# Interface swaps in a nanobody against a TIGR04076 family protein

The starting design, a 112-residue nanobody, had no well-defined position on its target, a bacterial TIGR04076 family protein. All structures and outcomes here were predicted computationally, and none was tested by experiment.

Target: MTKEVIRKYGERVGYSENELKIFHDGGHRIRQVERLSEASSLYTIEAEVVKACNCNSEHSIGQKFIIDVDGNFITKLCPKRMCVYLTSQLVVPVALINERLSEGLSPNDFHFMRYIRCPDTGVECLGYGEVTLKVQVVKRAKQK

Starting design: EVQLVESGGGLVQAGGSLRLSCVASGIDIEDSQLAWYRQPPGNERDWVATIDYSSTRYADSVKGRFTVSRDNAKNTLYLQMNSLEPEDTATYYCWDMQEYIWGQGTLVTVSS

Backbone model:
Amino acid sequence: MTKEVIRKYGERVGYSENELKIFHDGGHRIRQVERLSEASSLYTIEAEVVKACNCNSEHSIGQKFIIDVDGNFITKLCPKRMCVYLTSQLVVPVALINERLSEGLSPNDFHFMRYIRCPDTGVECLGYGEVTLKVQVVKRAKQK
Amino acid sequence: EVQLVESGGGLVQAGGSLRLSCVASGIDIEDSQLAWYRQPPGNERDWVATIDYSSTRYADSVKGRFTVSRDNAKNTLYLQMNSLEPEDTATYYCWDMQEYIWGQGTLVTVSS
Repeated sequence: MTKEVIRKYGERVGYSENELKIFHDGGHRIRQVERLSEASSLYTIEAEVVKACNCNSEHSIGQKFIIDVDGNFITKLCPKRMCVYLTSQLVVPVALINERLSEGLSPNDFHFMRYIRCPDTGVECLGYGEVTLKVQVVKRAKQK
Repeated sequence: EVQLVESGGGLVQAGGSLRLSCVASGIDIEDSQLAWYRQPPGNERDWVATIDYSSTRYADSVKGRFTVSRDNAKNTLYLQMNSLEPEDTATYYCWDMQEYIWGQGTLVTVSS
């Protein structure tokens, strides 16, 4: 069981035999990969637009970006316009969620950054527009 | 080529009901983030309701009176409108929030 999950991970990412040995010798990464493999079937990360003013990418309140627990957008479930400035701000909250899941902790109790903002400072602050995302972990939709 | 086609609009007396339909092609409505908007005569489009894979949400002005739903087998989004008021008079649009595609609209007129 444990060896099979690690073997399949190594095959998927393309580890050589030497790389597999180095990975295996670390110990903690094996446990974390096992937990993340299980979490991937249970959860996704949802970033919902809760504020949008004057956005050049036309993001609007209610739009959702859906991200797997490994940090990949599930693009079929996302807006086709994915502003790189806005979405780059998701790195920290997604990493916090990933760390909690890798340690078997409740994913929605991450320390901070439940709300993140586009770096654009808005027209009043010599920018152009504003967007705010609310970040949370949700159960993966099963039969959609 | 994503297309959304609304239907079911018409003239209705205040207090009455209508069900609008939005038939989609080129997308799977089951996986979509979709919204109803309305444009009253001489005004801008206003948000009415949103449905996605996990939730439905409604503007305060329509809560309790309007219900959004979908039929995945028919690839169709519905808006059930009950207890209609003259202020609900508008052209109603469905909007795909992922594809940025609007339908052509269907007119609803509520007479007093």

Numbering runs sequentially along each chain, without an antibody scheme.

## Gln33Arg + Asp52Asn

Predicted affinity fell from the start with Gln33Arg + Asp52Asn. The swaps added a positive charge to CDR1 and removed a negative one from CDR2, but no reliable contacts were available to explain the loss.

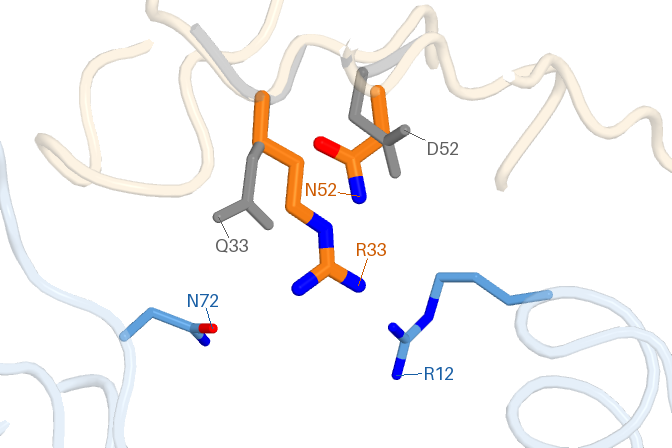
Gln33Arg + Asp52Asn near target Arg12 and Asn72 (blue), with old side chains gray, new ones orange and the old binder overlaid on the new pose. The close-ups each come from a single predicted structure, whose polar contacts are dashed; the text follows the consensus of the predictions, so the two can differ.

## Asp52Leu + Tyr53Phe

Asp52Leu + Tyr53Phe also lowered predicted affinity. Losing a carboxylate and a hydroxyl made CDR2 more hydrophobic, and the binder's placement stayed uncertain.

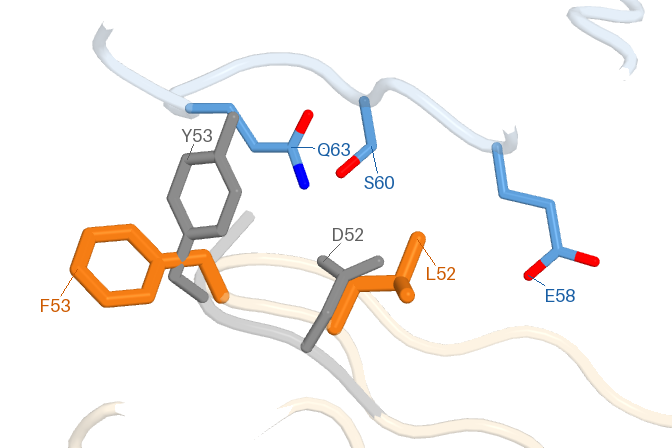
Asp52Leu + Tyr53Phe near target Glu58, Ser60 and Gln63, with the old binder overlaid on the new pose.

## Asp52Gly

With Asp52Gly alone, predicted affinity fell. Glycine may have loosened CDR2, though there was no settled interface to support that reading.

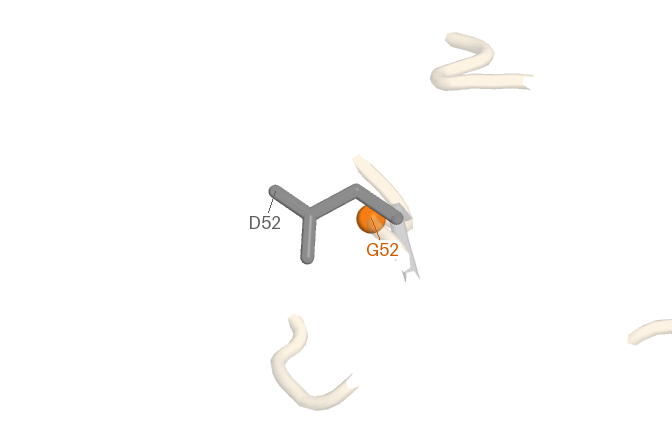
Asp52Gly, overlaid on the new pose, with no target residue close enough to draw.

## Arg57Leu

Arg57Leu left predicted affinity about level. Trading this CDR2 charge for a hydrophobic side chain did not resolve the pose, and the start remained the incumbent, the best design so far.

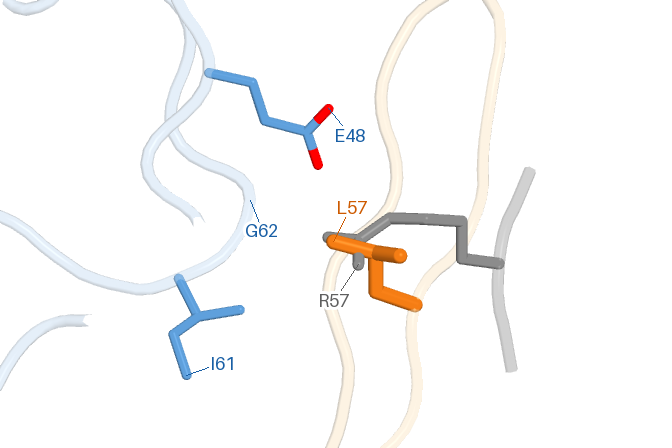
Arg57Leu beside target Glu48, Ile61 and Gly62.

## Asp52Leu + Ser55Lys

Asp52Leu + Ser55Lys brought a fall in predicted affinity. CDR2 became more positive, but the design again lacked dependable contacts to interpret.

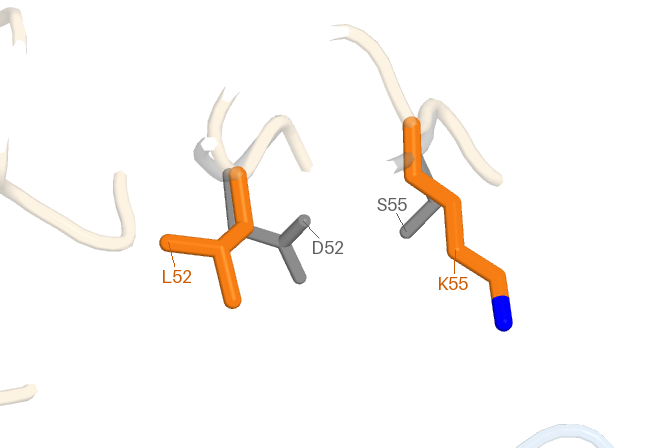
Asp52Leu + Ser55Lys, overlaid on the new pose, with no target residue nearby.

## Thr50Val

Predicted affinity rose with Thr50Val, which became the incumbent. Replacing a hydroxyl with a methyl in CDR2 gave a defined pose, with binder Val50 resting against target Gly62. Glycine leaves its backbone exposed, and a compact nonpolar group probably covered it better than a hydroxyl needing a partner.

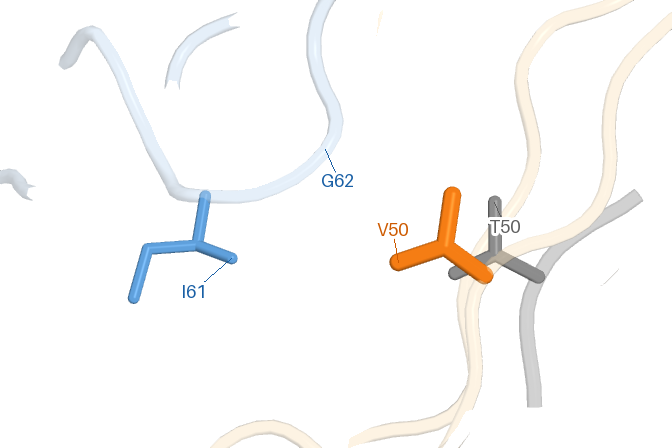
Thr50Val beside target Ile61 and Gly62.

## Asp52Ser + Gln98Asn

Asp52Ser + Gln98Asn raised predicted affinity sharply, and both swaps were kept. Binder Asp52 had formed a salt bridge with target Lys64. Serine still lay against that lysine, hydrogen-bonded to it through its own backbone, and also bonded to the target Gly62 backbone.

In CDR3, the shorter Asn98 gave up glutamine's hydrogen bonds to the target Lys76 and Cys78 backbone. It packed against Cys78 as well as Pro79 and kept the backbone pairing with Lys80. Binder Gln33 gained contact with target Gln63, while binder Gln33, Ser54 and Arg57 lost hydrogen bonds. Smaller side chains may have allowed a closer fit, but neither swap was tested alone.

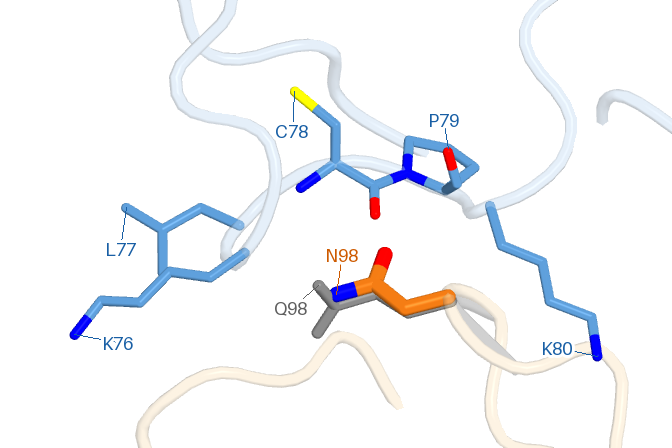
Gln98Asn beside target Lys76 through Lys80.

## Asp31Lys

Predicted affinity fell steeply with Asp31Lys. In CDR1, Asp31 had formed a salt bridge with target Lys76 and touched Leu77. Reversing the charge probably turned attraction into repulsion, and the pose became uncertain.

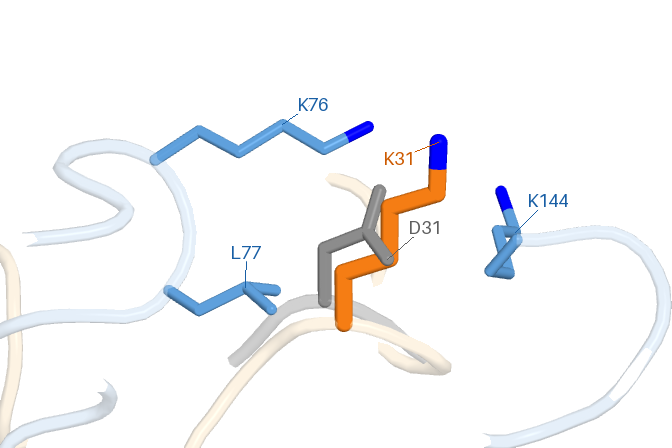
Asp31Lys, overlaid on the earlier pose, near target Lys76, Leu77 and Lys144.

## Trp95Gln + Glu99Asp

Trp95Gln + Glu99Asp reduced predicted affinity. In CDR3, Trp95 had covered target Ser60, whereas glutamine found no lasting contact. Binder Asp99 preserved the backbone hydrogen bond to target Lys80, and binder Tyr100 gained packing there. Losing the broad indole ring seemed the likelier cause, though it was not isolated.

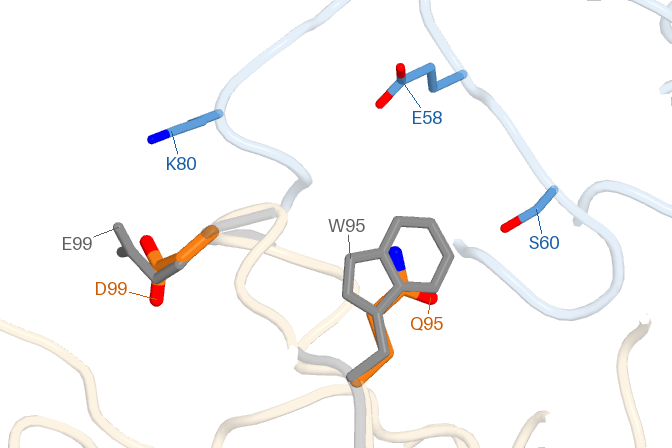
Trp95Gln + Glu99Asp near target Glu58, Ser60 and Lys80.

## Ser55Gly + Arg57Ser

After Ser55Gly + Arg57Ser, predicted affinity fell. Binder Ser55 had hydrogen-bonded to target Lys64, while Arg57 had formed a salt bridge with target Glu48 and leaned on Ile61. Neither smaller replacement held a steady contact. New hydrogen bonds from binder Ser52 and Ser54 to target Lys64, and from Ser54 to target Glu46, apparently did not compensate, and Ser52 lost its earlier ones.

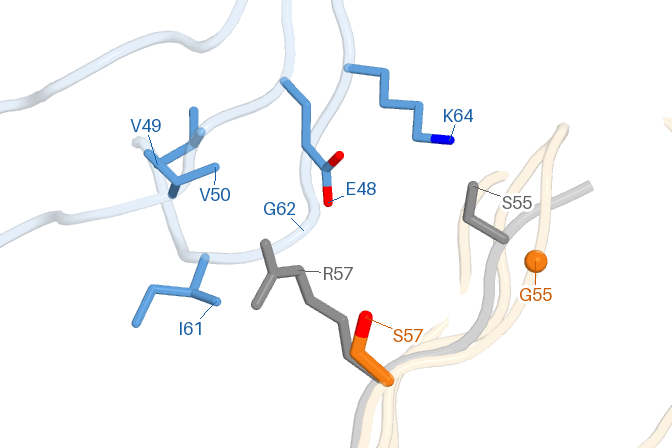
Ser55Gly + Arg57Ser near target Glu48, Ile61, Gly62 and Lys64.

## Gln33Glu + Trp95Ser + Tyr100Asp

Gln33Glu + Trp95Ser + Tyr100Asp caused a large fall in predicted affinity and left the pose unresolved. Binder Gln33 had lain against target Gln63 and Lys64, bonding to the latter's backbone, and Trp95 had covered target Ser60. Binder Tyr100 had packed against target Glu58, Pro79 and Arg81 and hydrogen-bonded to His59, Gln63 and the Ser57 backbone. Removing both aromatic side chains and putting an acid near Glu58 could each have contributed.

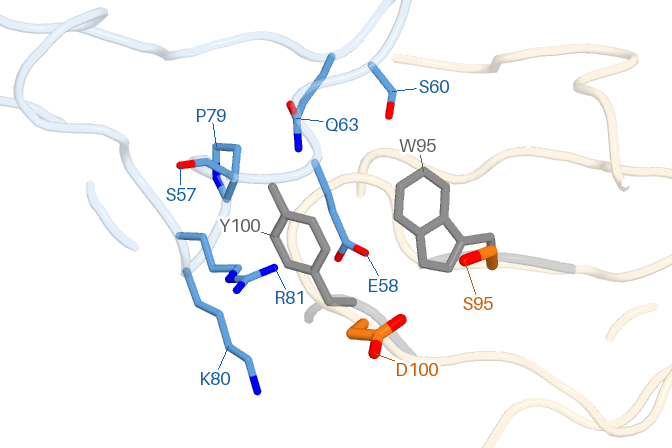
Trp95Ser and Tyr100Asp, overlaid on the earlier pose, near target Glu58, Ser60, Gln63 and Pro79.

## Asp31Ile + Tyr53Thr

Predicted affinity dropped far below the incumbent's with Asp31Ile + Tyr53Thr, and the binder lost its defined position. Isoleucine could not replace the salt bridge to target Lys76. Binder Tyr53 had rested on the hydrophobic target residues Ile66 and Leu77 and bonded to the Leu77 backbone, a reach that threonine probably lacked.

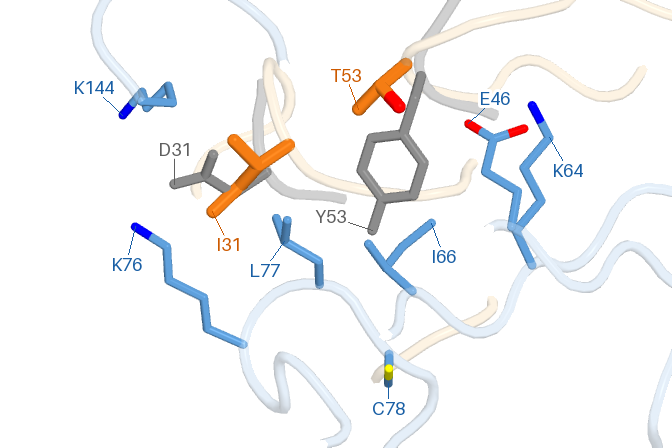
Asp31Ile + Tyr53Thr, overlaid on the earlier pose, near target Ile66, Lys76 and Leu77.

## Asp31Trp + Tyr53Arg + Tyr100Asn

Asp31Trp + Tyr53Arg + Tyr100Asn sent predicted affinity sharply down, with no reliable placement. The design removed the acid facing target Lys76, put a charge where tyrosine had met target Ile66 and Leu77, and shrank a CDR3 ring to a small amide. Their separate costs could not be distinguished.

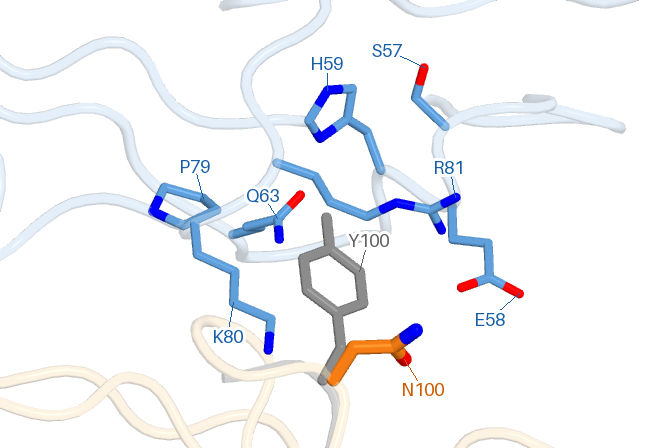
Tyr100Asn, overlaid on the earlier pose, near target Glu58, His59, Gln63 and Pro79.

## Gln33Leu + Asn98Tyr

A steep fall in predicted affinity followed Gln33Leu + Asn98Tyr, and the pose was no longer clear. Leucine could not supply glutamine's hydrogen bond to the target Lys64 backbone. Tyrosine may also have been too bulky where asparagine had fitted against target Cys78 and Pro79.

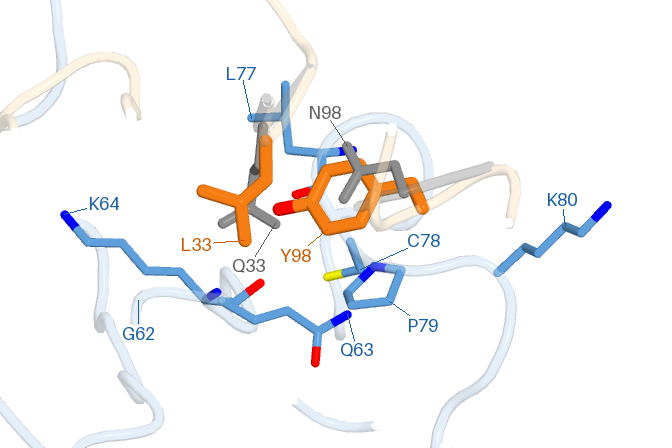
Gln33Leu + Asn98Tyr, overlaid on the earlier pose, near target Gln63, Lys64, Cys78 and Pro79.

## Ser54Asp + Arg57Leu + Glu99Tyr

With Ser54Asp + Arg57Leu + Glu99Tyr, predicted affinity rose and the design became the incumbent. Binder Tyr99 lay against target Lys80, where Glu99 had made a backbone hydrogen bond; aromatic rings often suit lysine's long side chain. Binder Leu57 gave up the salt bridge and only grazed target Glu48, Ile61 and Gly62. Binder Asp54, like the serine before it, had no steady partner.

Elsewhere, binder Glu30 gained a salt bridge with target Lys144, and binder Tyr100 exchanged its hydrogen bond to the target Ser57 backbone for one to the Arg81 backbone. The new packing and charge pair plausibly helped, but no single swap could be credited.

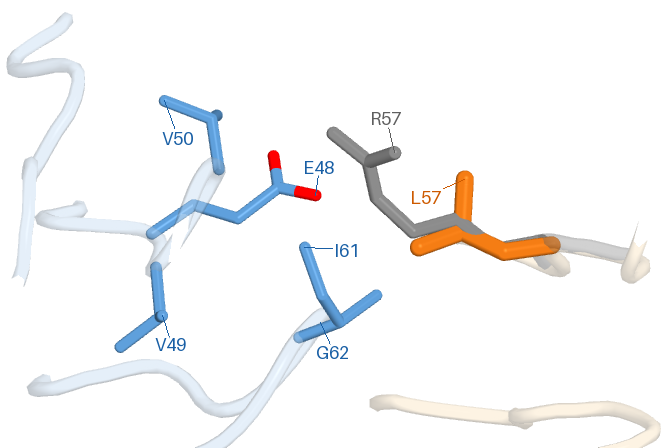
Arg57Leu near target Glu48, Val49, Val50, Ile61 and Gly62.

## Val50Glu + Ser52Asp + Tyr53Met

Val50Glu + Ser52Asp + Tyr53Met lowered predicted affinity greatly and unsettled the pose. Acids replaced the valine and serine that had met target Gly62, where burying charge was probably costly. Methionine also lacked the ring that had spanned target Lys64, Ile66 and Leu77, and the hydroxyl that had bonded to the Leu77 backbone.

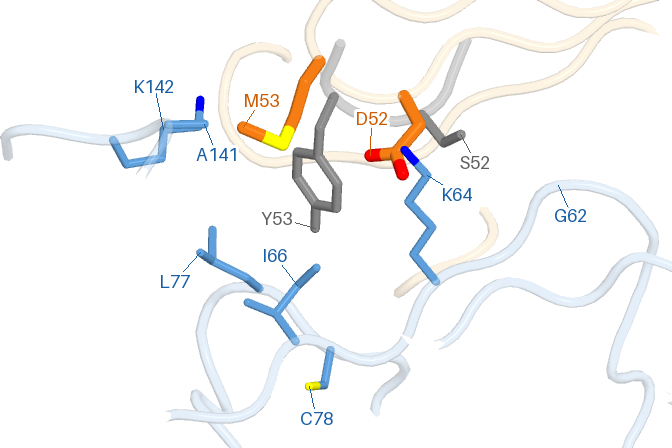
Ser52Asp and Tyr53Met, overlaid on the earlier pose, near target Gly62, Lys64, Ile66 and Leu77.

## Trp95Leu + Asn98Asp + Tyr100Val

Predicted affinity fell heavily with Trp95Leu + Asn98Asp + Tyr100Val, and the placement became unreliable. Leucine offered less surface to target Ser60, aspartate brought charge to the site against target Cys78 and Pro79, and valine could not reproduce tyrosine's hydrogen bonds. Any of these might have weakened CDR3's modelled hold.

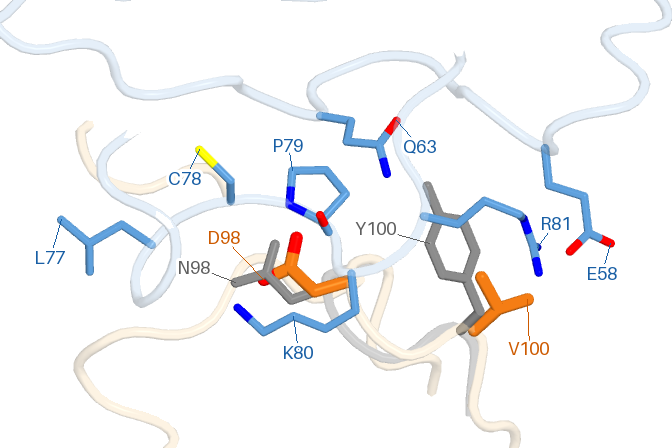
Asn98Asp and Tyr100Val, overlaid on the earlier pose, near target Glu58, Gln63, Cys78 and Pro79.

## What the target wants from a binder

The best design carried Thr50Val + Asp52Ser + Ser54Asp + Arg57Leu + Gln98Asn + Glu99Tyr. Its interface was confidently modelled, and its predicted affinity stood far above the start's.

Final design: EVQLVESGGGLVQAGGSLRLSCVASGIDIEDSQLAWYRQPPGNERDWVAVISYDSTLYADSVKGRFTVSRDNAKNTLYLQMNSLEPEDTATYYCWDMNYYIWGQGTLVTVSS

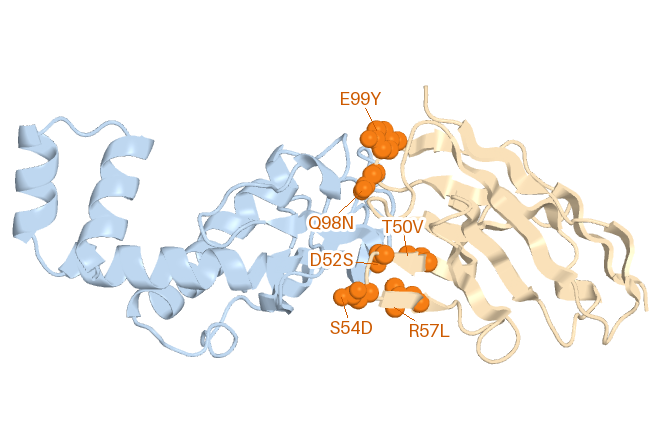
The final complex, with the target pale blue, the binder pale orange and side chains changed from the start as orange spheres.

The predictions favored compact binder residues against the target strand from Gly62 to Lys64: nonpolar Val50 and hydrogen-bonding Ser52 and Ser55, supported by the amide of Gln33. They favored acids in CDR1, with Asp31 facing target Lys76 and Glu30 facing target Lys144, and a small neutral Asn98 against target Cys78 and Pro79.

Larger binder side chains surrounded these contacts. Framework Trp47 met target Ile61, Tyr53 met Ile66 and Leu77, Trp95 and Met97 met Ser60, and Tyr99 met Lys80. Binder Tyr100 joined the target loops around Glu58 and Pro79 through both packing and hydrogen bonds.

The clearest thing to avoid was a positive charge at binder position 31. On the evidence of combined swaps, the predictions also disfavored losing the aromatics at 53, 95 and 100, placing acids against target Gly62, replacing the amide at 33, and adding bulk or charge at 98.